Target, a DUF3227 domain-containing protein from a Candidatus Bathyarchaeota archaeon: MSRTQSFSQVLLECVDEGLSVLGNEPRQAVYQYLSTIHSLDREQIPDKVDEFAAGLKKALGGASRVIERLILKKLFQRIGSTFRETPDSEFTDYVSEAKRRFEITSTKHSDPLEGLRSKKGQVPS

Starting nanobody: QVQLQESGGGLVQPGGSLRLSCAASGSDLSKYINGWYRQPPGKQREWVATILSPEFTSYADSVKGRFAISRDNAKNTVYLQMNDLKPEDTAVYYCNAFSADGNSWGQGTQVTVSS

Structure prediction before any mutation:
């Protein structure tokens, strides 16, 4: 059966970890900014991912992209996957994909041939 | 690939000031998290300051109130203004550009604070 952690809890931990590479004070400052200026408390982030991304961009400018990629690398690792950037995808698109994969794993596999049917002939390289 | 070059180091008396510059080429610094680190004689490299944006900077406790990090995107340059310098600030100072794929470092600039 699936783990006791929800996707929301996993995402929040990854956000904490992504921001913590800057140190505790910068992380707290980012959370304070989001709460004060954007009315977005940390616990609301999983329900308002687009607002998080927009607020992070306002706070950090171009550096927001670095934080987003760190979060996503950790998030995909936590769900047993690998983060891969695709053209024209935004942070919210990647989080949505991670959630989809997390929920599939948490509800058990429904098709033992899934990889074979949908990816027949795919060669890793 | 971003390449970094520090300058502005030198010999200064206690209480003096220096301004370090880190010029970047090959990519825009605004796409990175930028920082300054230092390596005192015989010690490991330690964090000094980080700039995420003009409103979001952070500093090691030992330099708070004395050092100021800033960035000029038009010149693709990060600065470290160092005031009220102390002998313990003596170190090689390194500029850093951090991304999710790793760190880029300059070659360093020597700062020596001695009477």
């Amino acid at each position: 059966m699936s783990r006791t952690q929800s996707f929301s809890q996993v995402l929040l931990e990854c956000v904490d970890e992504g921001l913590s590479v800057l140190g505790n004070e910068p992380r707290q400052a980012v959370y304070q900014y989001l709460s004060t200026i954007h009315s977005l408390d940390r616990e609301q982030i999983p329900d308002k991912v687009d607002e998080f991304a927009a607020g992070l961009k306002k706070a950090l400018g171009g550096a927001s992209r670095v934080i987003e990629r760190l979060i996503l690398k950790k998030l995909f690792q936590r769900i047993g996957s690998t983060f891969r950037e695709t053209p024209d995808s935004e942070f919210t698109d990647y989080v949505s994909e991670a959630k989809r994969r997390f929920e599939i794993t948490s509800t058990k596999h429904s098709d033992p041939l899934e990889g074979l049917r949908s990816k027949k002939g795919q060669v890793p390289s | 690939q971003v390449q970094l070059q520090e300058s502005g180091g030198g010999l200064v008396q206690p209480g003096g000031s220096l301004r370090l510059s880190c010029a970047a080429s090959g990519s825009d610094l605004s796409k990175y998290i930028n920082g300054w680190y230092r390596q005192p004689p015989g010690k490991q490299r330690e964090w000094v300051a980080t700039i995420l944006s003009p409103e979001f900077t952070s500093y090691a406790d030992s330099v708070k109130g004395r050092f100021a990090i800033s960035r000029d995107n038009a010149k693709n340059t990060v600065y470290l203004q160092m005031n009220d310098l102390k002998p313990e600030d003596t170190a090689v100072y390194y500029c850093n550009a951090f991304s999710a794929d790793g760190n880029s470092w300059g070659q360093g600039t020597q700062v020596t604070v001695s009477s």

The site is mostly helical, a hydrophobic surface with charged residues alongside. The binder's CDR2 sets Leu52 against target Leu22 and Leu60, and Phe56 against target Ala29, Val30, Tyr33, Ala59 and Leu60. Binder Ile33 (CDR1) and Phe98 (CDR3) meet target Val66, while binder Lys64 and Asp101 form salt bridges. Numbering is sequential along each chain, not by an antibody scheme. All structures and binding outcomes here are computed, and none are measured.

Each mutant is made from and compared with the reference, the best design so far.

## Mutant 1

Problem: How does S53N/S58F/D101S affect the predicted favourability of binding?

Solution: It goes down. In the reference, binder Ser53 hydrogen-bonds to the backbone of target Ala59, Ser58 touches target Pro26, and Asp101 pairs with target Arg69 and Lys73. The mutant has no reliable pose. Losing the negative charge may contribute, but the mutations cannot be separated.

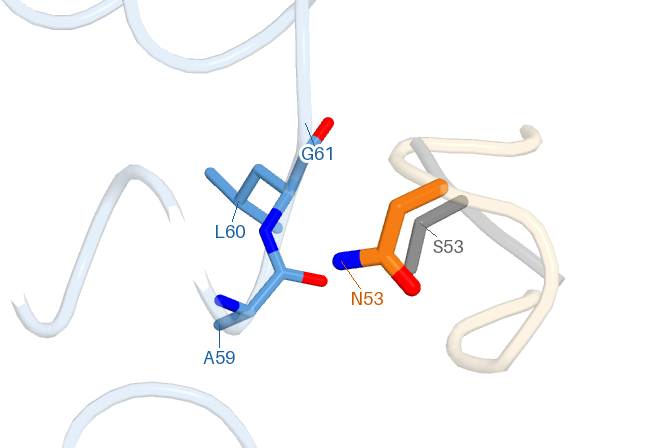
S53N overlaid on the reference pose, with the old side chain gray, the new one orange, and target Ala59, Leu60 and Gly61 blue. The close-ups each come from a single predicted structure, whose polar contacts are dashed; the text counts only contacts that most of the models share.

## Mutant 2

Problem: Say the binder carries S58G/Y59D. Is the prediction a gain, a loss or no real change in binding?

Solution: A large loss, with no dependable pose. Glycine removes the CDR2 side chain touching target Pro26. Binder Tyr59 grazes target Glu25, so an aspartate there may be repelled.

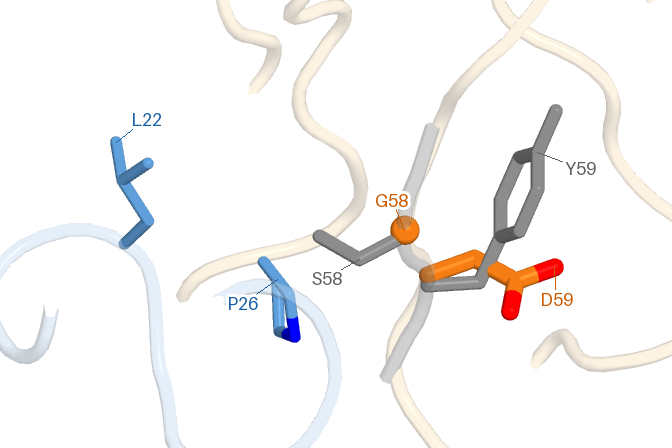
S58G/Y59D overlaid on the reference pose, beside target Leu22 and Pro26.

## Mutant 3

Problem: Would T50Y/N103S tighten or loosen the modelled grip on the target?

Solution: Tighten it, and both mutations carry forward. Binder Thr50 makes no lasting contact, whereas the larger Tyr50 just reaches target Val21. Position 103 in CDR3 lacks stable contact before and after. These contacts hardly explain the gain.

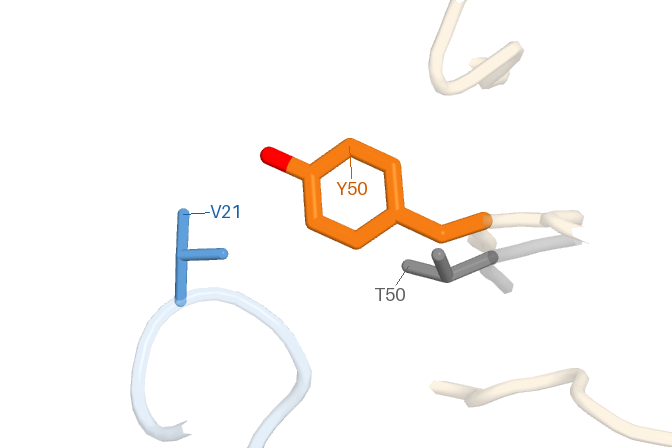
T50Y beside target Val21.

## Mutant 4

Problem: Relative to the reference, is L52Y/F56M predicted to bind more tightly or more loosely?

Solution: Far more loosely. Binder Leu52 rests on target Leu22, Leu60 and Ile67, and Phe56 covers the patch around target Val30. The mutant cannot be placed confidently. Tyrosine may crowd the first spot, and methionine may be a poor substitute for a flat ring in the second.

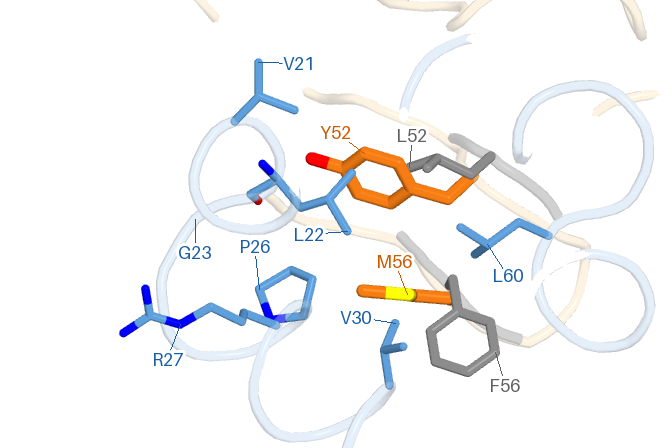
L52Y/F56M overlaid on the reference pose, near target Leu22, Pro26, Val30 and Leu60.

## Mutant 5

Problem: Suppose L52V/F56Y is introduced. What happens to predicted binding?

Solution: It weakens sharply, and the pose is uncertain. Valine may fall short of the target leucines, while tyrosine brings a hydroxyl to a largely nonpolar patch. Either could be responsible.

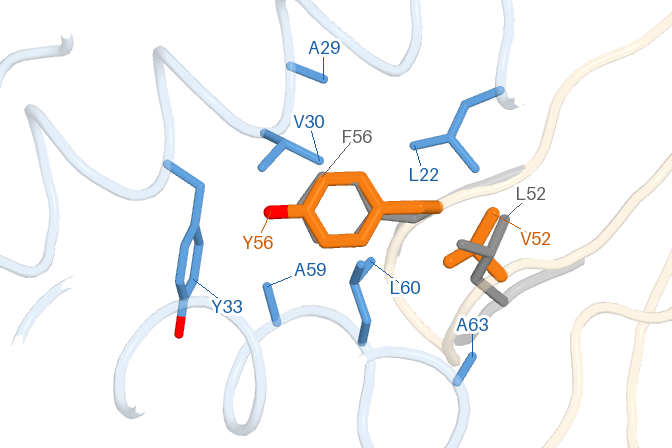
L52V/F56Y overlaid on the reference pose, near target Leu22, Val30, Tyr33 and Leu60.

## Mutant 6

Problem: How does Y50N/L52M stack up against the reference on computed binding?

Solution: Ahead of it, so it becomes the reference. Binder Met52 keeps target Leu22 and Leu60 and trades Ile67 for Ala63. Binder Asn50 brushes target Leu22 as well as Val21. Flexible methionine may fit this hydrophobic surface well, though its contribution is not isolated.

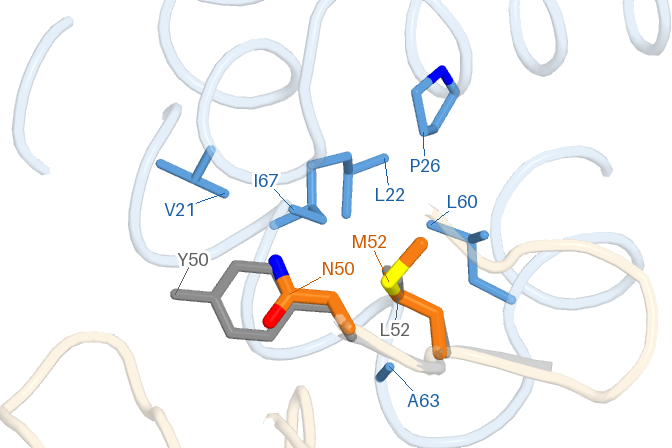
Y50N/L52M with target Val21, Leu22, Leu60, Ala63 and Ile67.

## Mutant 7

Problem: What does F56L/S99I do to the predicted favourability of binding?

Solution: It drops steeply, and no trustworthy pose emerges. Leucine keeps binder position 56 hydrophobic but may not cover what the ring does. Binder Ser99 only grazes target Val66, yet the bulkier isoleucine could also be costly.

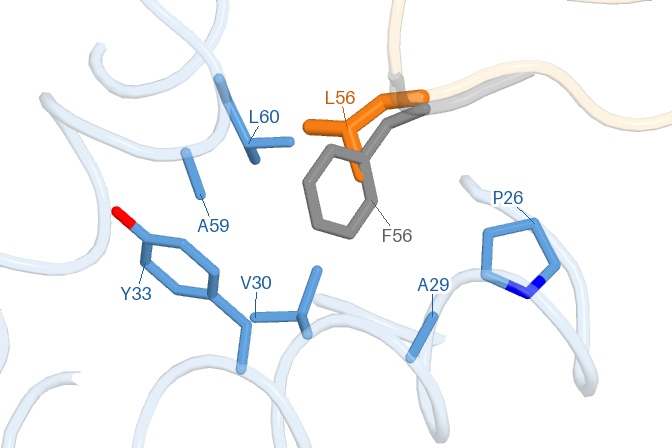
F56L overlaid on the reference pose, near target Ala29, Val30, Tyr33 and Leu60.

## Mutant 8

Problem: Say K31V/S99I goes into the binder. Gain, loss or no real change in modelled binding?

Solution: A large loss. Binder Val31 keeps lysine's light contacts with target Gly62 and Val66 and adds Ala63, while binder Ile99 still skims target Val66. The contacts do not explain the result. S99I appears in this loss and the previous one, which makes it suspect without proving it harmful.

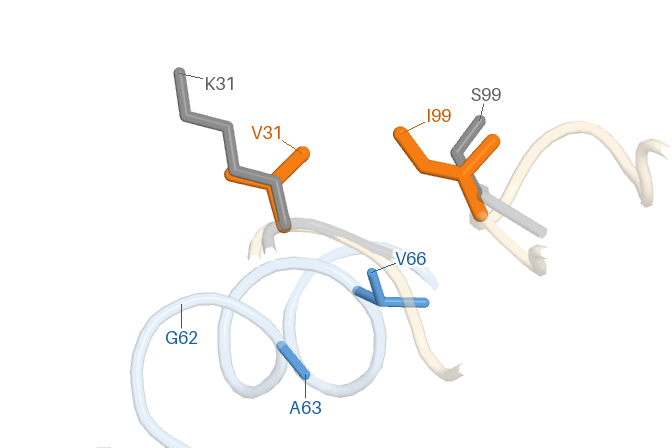
K31V/S99I with target Gly62, Ala63 and Val66.

## Mutant 9

Problem: Is K31T/N50Y/S58F expected to tighten or loosen the grip?

Solution: Tighten it, and all three carry forward. Binder Phe58 gives up serine's hydrogen bond to the target Leu22 backbone but spreads over target Glu25, Pro26 and Ala29. Binder Tyr50 and Ile33 now press against target Leu22, Met52 loses target Ala63, and Thr31 stays peripheral. The added aromatic packing plausibly outweighs the lost contacts.

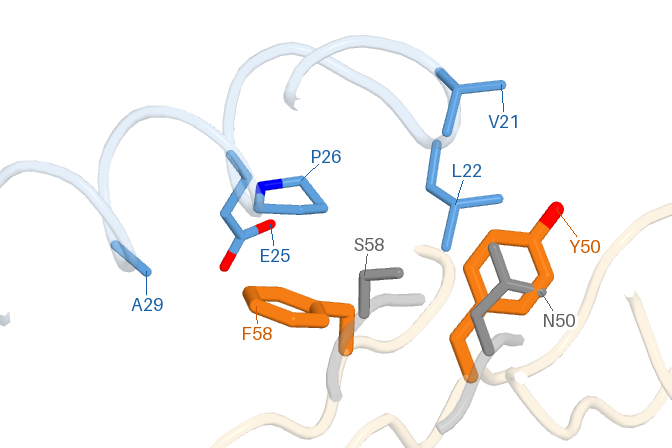
N50Y/S58F with target Leu22, Glu25, Pro26 and Ala29.

## Mutant 10

Problem: Is T31R/S53D/F98G predicted to be a tighter or looser binder than the reference?

Solution: Much looser, with no reliable pose. Glycine removes the CDR3 ring that lies on target Val21, Val66 and Leu70. Aspartate cannot donate a hydrogen bond as binder Ser53 can, and binder Arg31 adds charge near target Val66. Any of these could hurt.

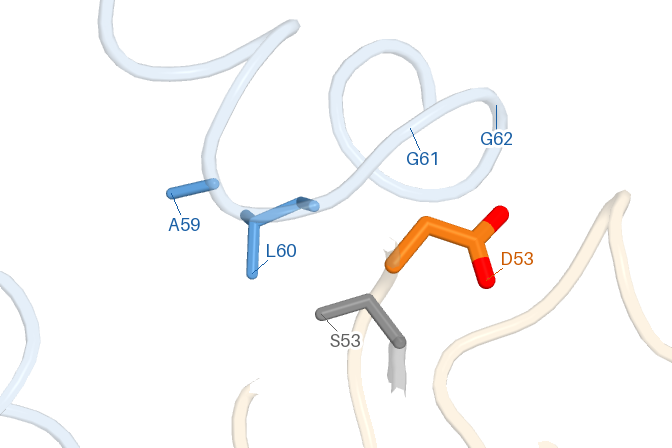
S53D beside target Ala59, Leu60, Gly61 and Gly62.

## Mutant 11

Problem: Suppose the binder gains Y50W/S53W/F58V. How does computed binding respond?

Solution: It weakens greatly, and the binder sits differently. Its Trp53 meets target Ile37 and Lys58, with a backbone hydrogen bond to target Tyr33 in place of serine's bond to target Ala59. Binder Trp50 moves onto target Pro26, Val30 and Leu60, and Val58 keeps only target Ala29. The tryptophans may be too bulky for the original arrangement.

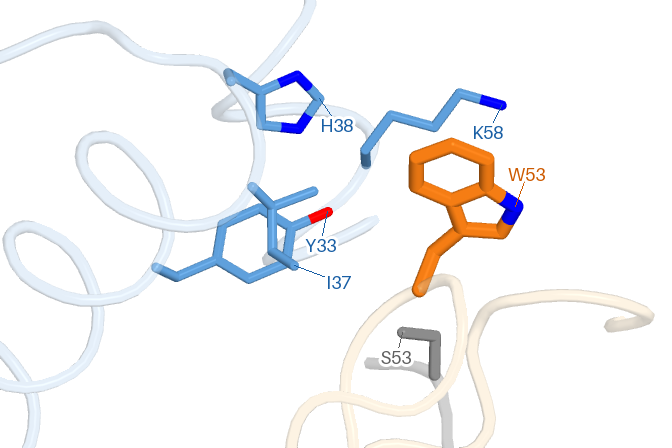
S53W with the old binder overlaid on the new pose, near target Tyr33, Ile37 and Lys58.

## Mutant 12

Problem: Where does Y32H/S53K stand against the reference on predicted binding?

Solution: Far behind, without a convincing pose. Binder Tyr32 only brushes target Ala63 and Val66, whereas Ser53 fits against the target backbone, where a long, charged lysine may lack room. Every replacement of Ser53 accompanies a loss, though none is tested alone.

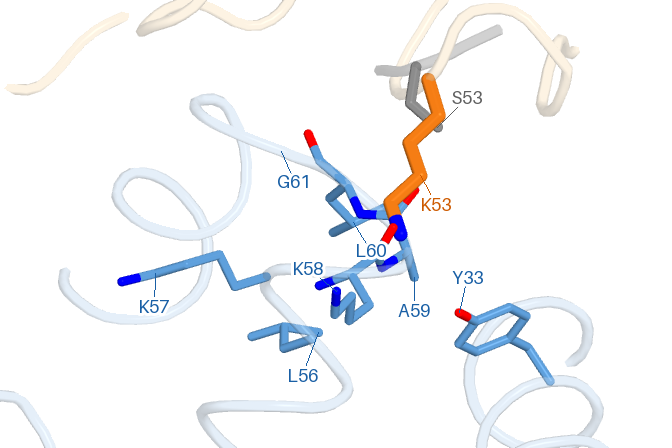
S53K overlaid on the reference pose, near target Lys58, Ala59 and Leu60.

## Mutant 13

Problem: How is the modelled favourability of binding affected by D28P/M52L?

Solution: It is about the same, and the reference stays. Binder position 28 makes no stable contact either way, and Leu52 touches target Leu22 and Leu60 as methionine does. The two side chains appear roughly interchangeable here.

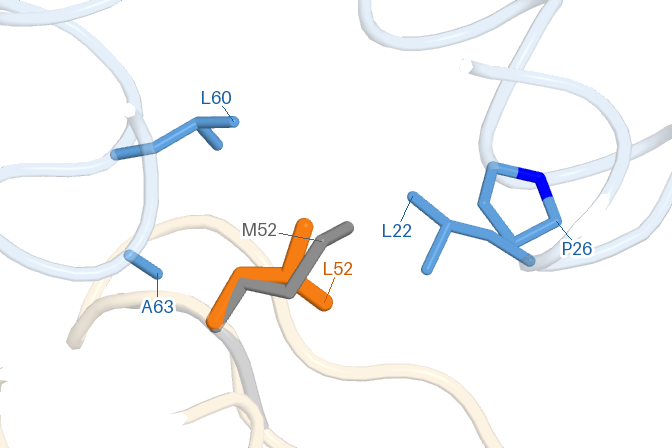
M52L with target Leu22, Pro26, Leu60 and Ala63.

## Mutant 14

Problem: Say Y50T/M52A is built in. Is a gain, a loss or no real change in binding expected?

Solution: A loss. Binder Thr50 only grazes target Leu22, and Ala52 leaves it, just reaching target Leu60 and Ala63. Binder Phe58 also loses target Glu25. The shorter side chains probably leave the hydrophobic surface poorly covered.

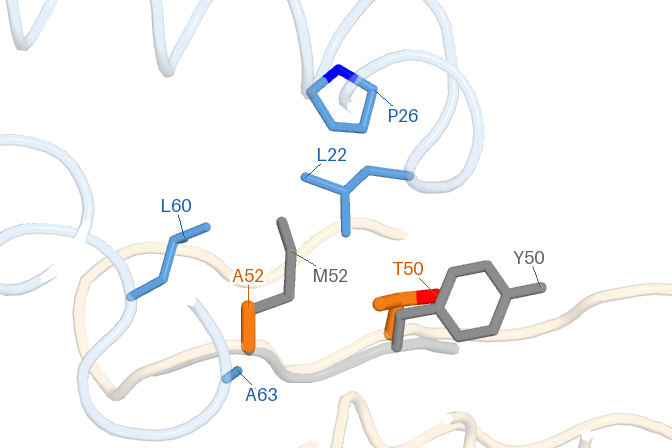
Y50T/M52A with target Leu22, Pro26, Leu60 and Ala63.

## Mutant 15

Problem: Would S30I/F58K/F98I tighten or loosen the predicted grip?

Solution: Loosen it considerably, leaving the pose unresolved. The binder loses the rings lying on target Pro26 and Val66, which may outweigh any attraction between its new lysine and target Glu25. Binder Ser30 bonds to target Ala63 backbone to backbone, so its replacement is harder to interpret.

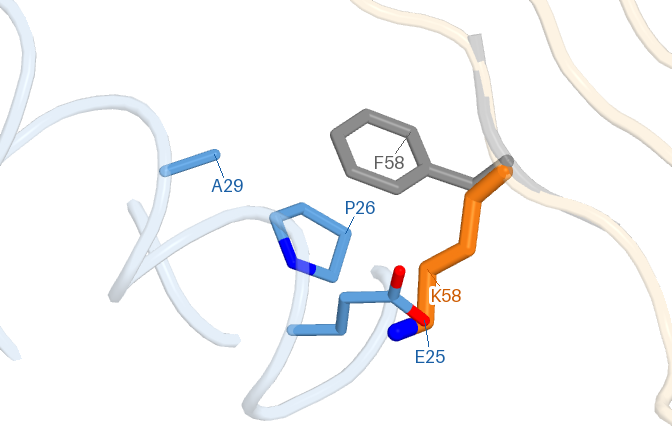
F58K overlaid on the reference pose, near target Glu25, Pro26 and Ala29.

## Mutant 16

Problem: Compared with the reference, is T31I/Y32I/A100Y modelled as tighter or looser?

Solution: Far looser, with no dependable placement. Binder Ala100 nestles against target Arg69 and Leu70, and its backbone hydrogen-bonds to target Lys73. Tyrosine may not fit there, although the mutations at the lightly touching CDR1 positions could also contribute.

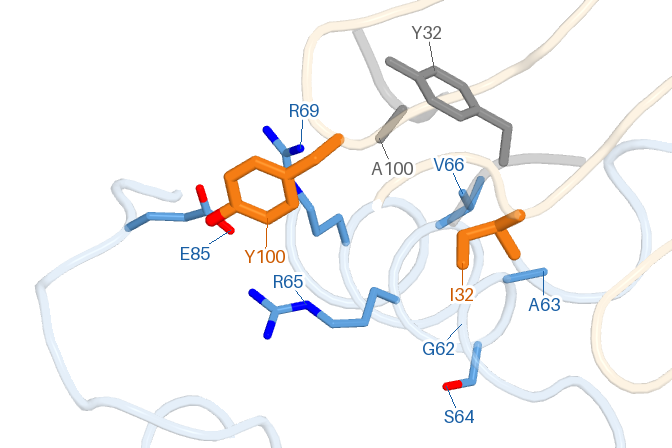
Y32I/A100Y overlaid on the reference pose, near target Ala63, Val66 and Arg69.

## What the target wants

The best design is mutant 9, which differs from the start by K31T/T50Y/L52M/S58F/N103S and is predicted to bind far better: QVQLQESGGGLVQPGGSLRLSCAASGSDLSTYINGWYRQPPGKQREWVAYIMSPEFTFYADSVKGRFAISRDNAKNTVYLQMNDLKPEDTAVYYCNAFSADGSSWGQGTQVTVSS

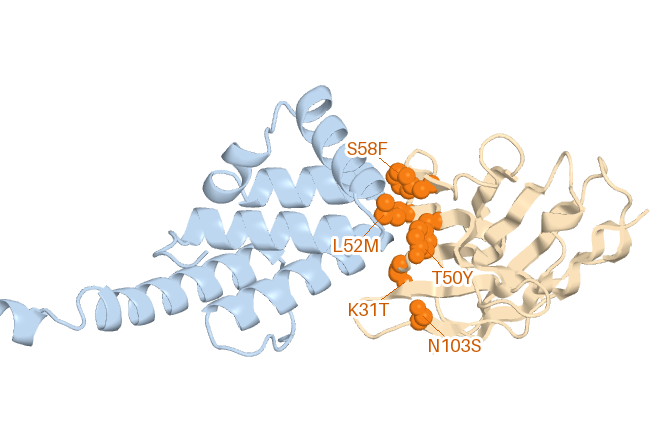
The final complex, with the target pale blue, the binder pale orange and the side chains that differ from the start as orange spheres.

The predictions favor broad hydrophobic coverage from the binder's CDR2: methionine or leucine at 52 on target Leu22 and Leu60, Phe56 around target Val30, and Phe58 over target Pro26. Binder Tyr50 adds packing, though asparagine also appears there in an improved design. Small Ser53 supplies a hydrogen bond to the target backbone.

Elsewhere, the favored binder keeps hydrophobic Ile33 and Phe98 on target Val66, a small Ala100, and salt bridges from Lys64 to target Glu25 and Asp101 to target Lys73. Binder Ile33 and Lys64 are never varied.

Because every mutant combines mutations, the cautions are inferences. The predictions disfavor replacing binder Ser53, Phe56 or Phe98, putting a short or aromatic residue at 52, and adding bulk at 99 or 100.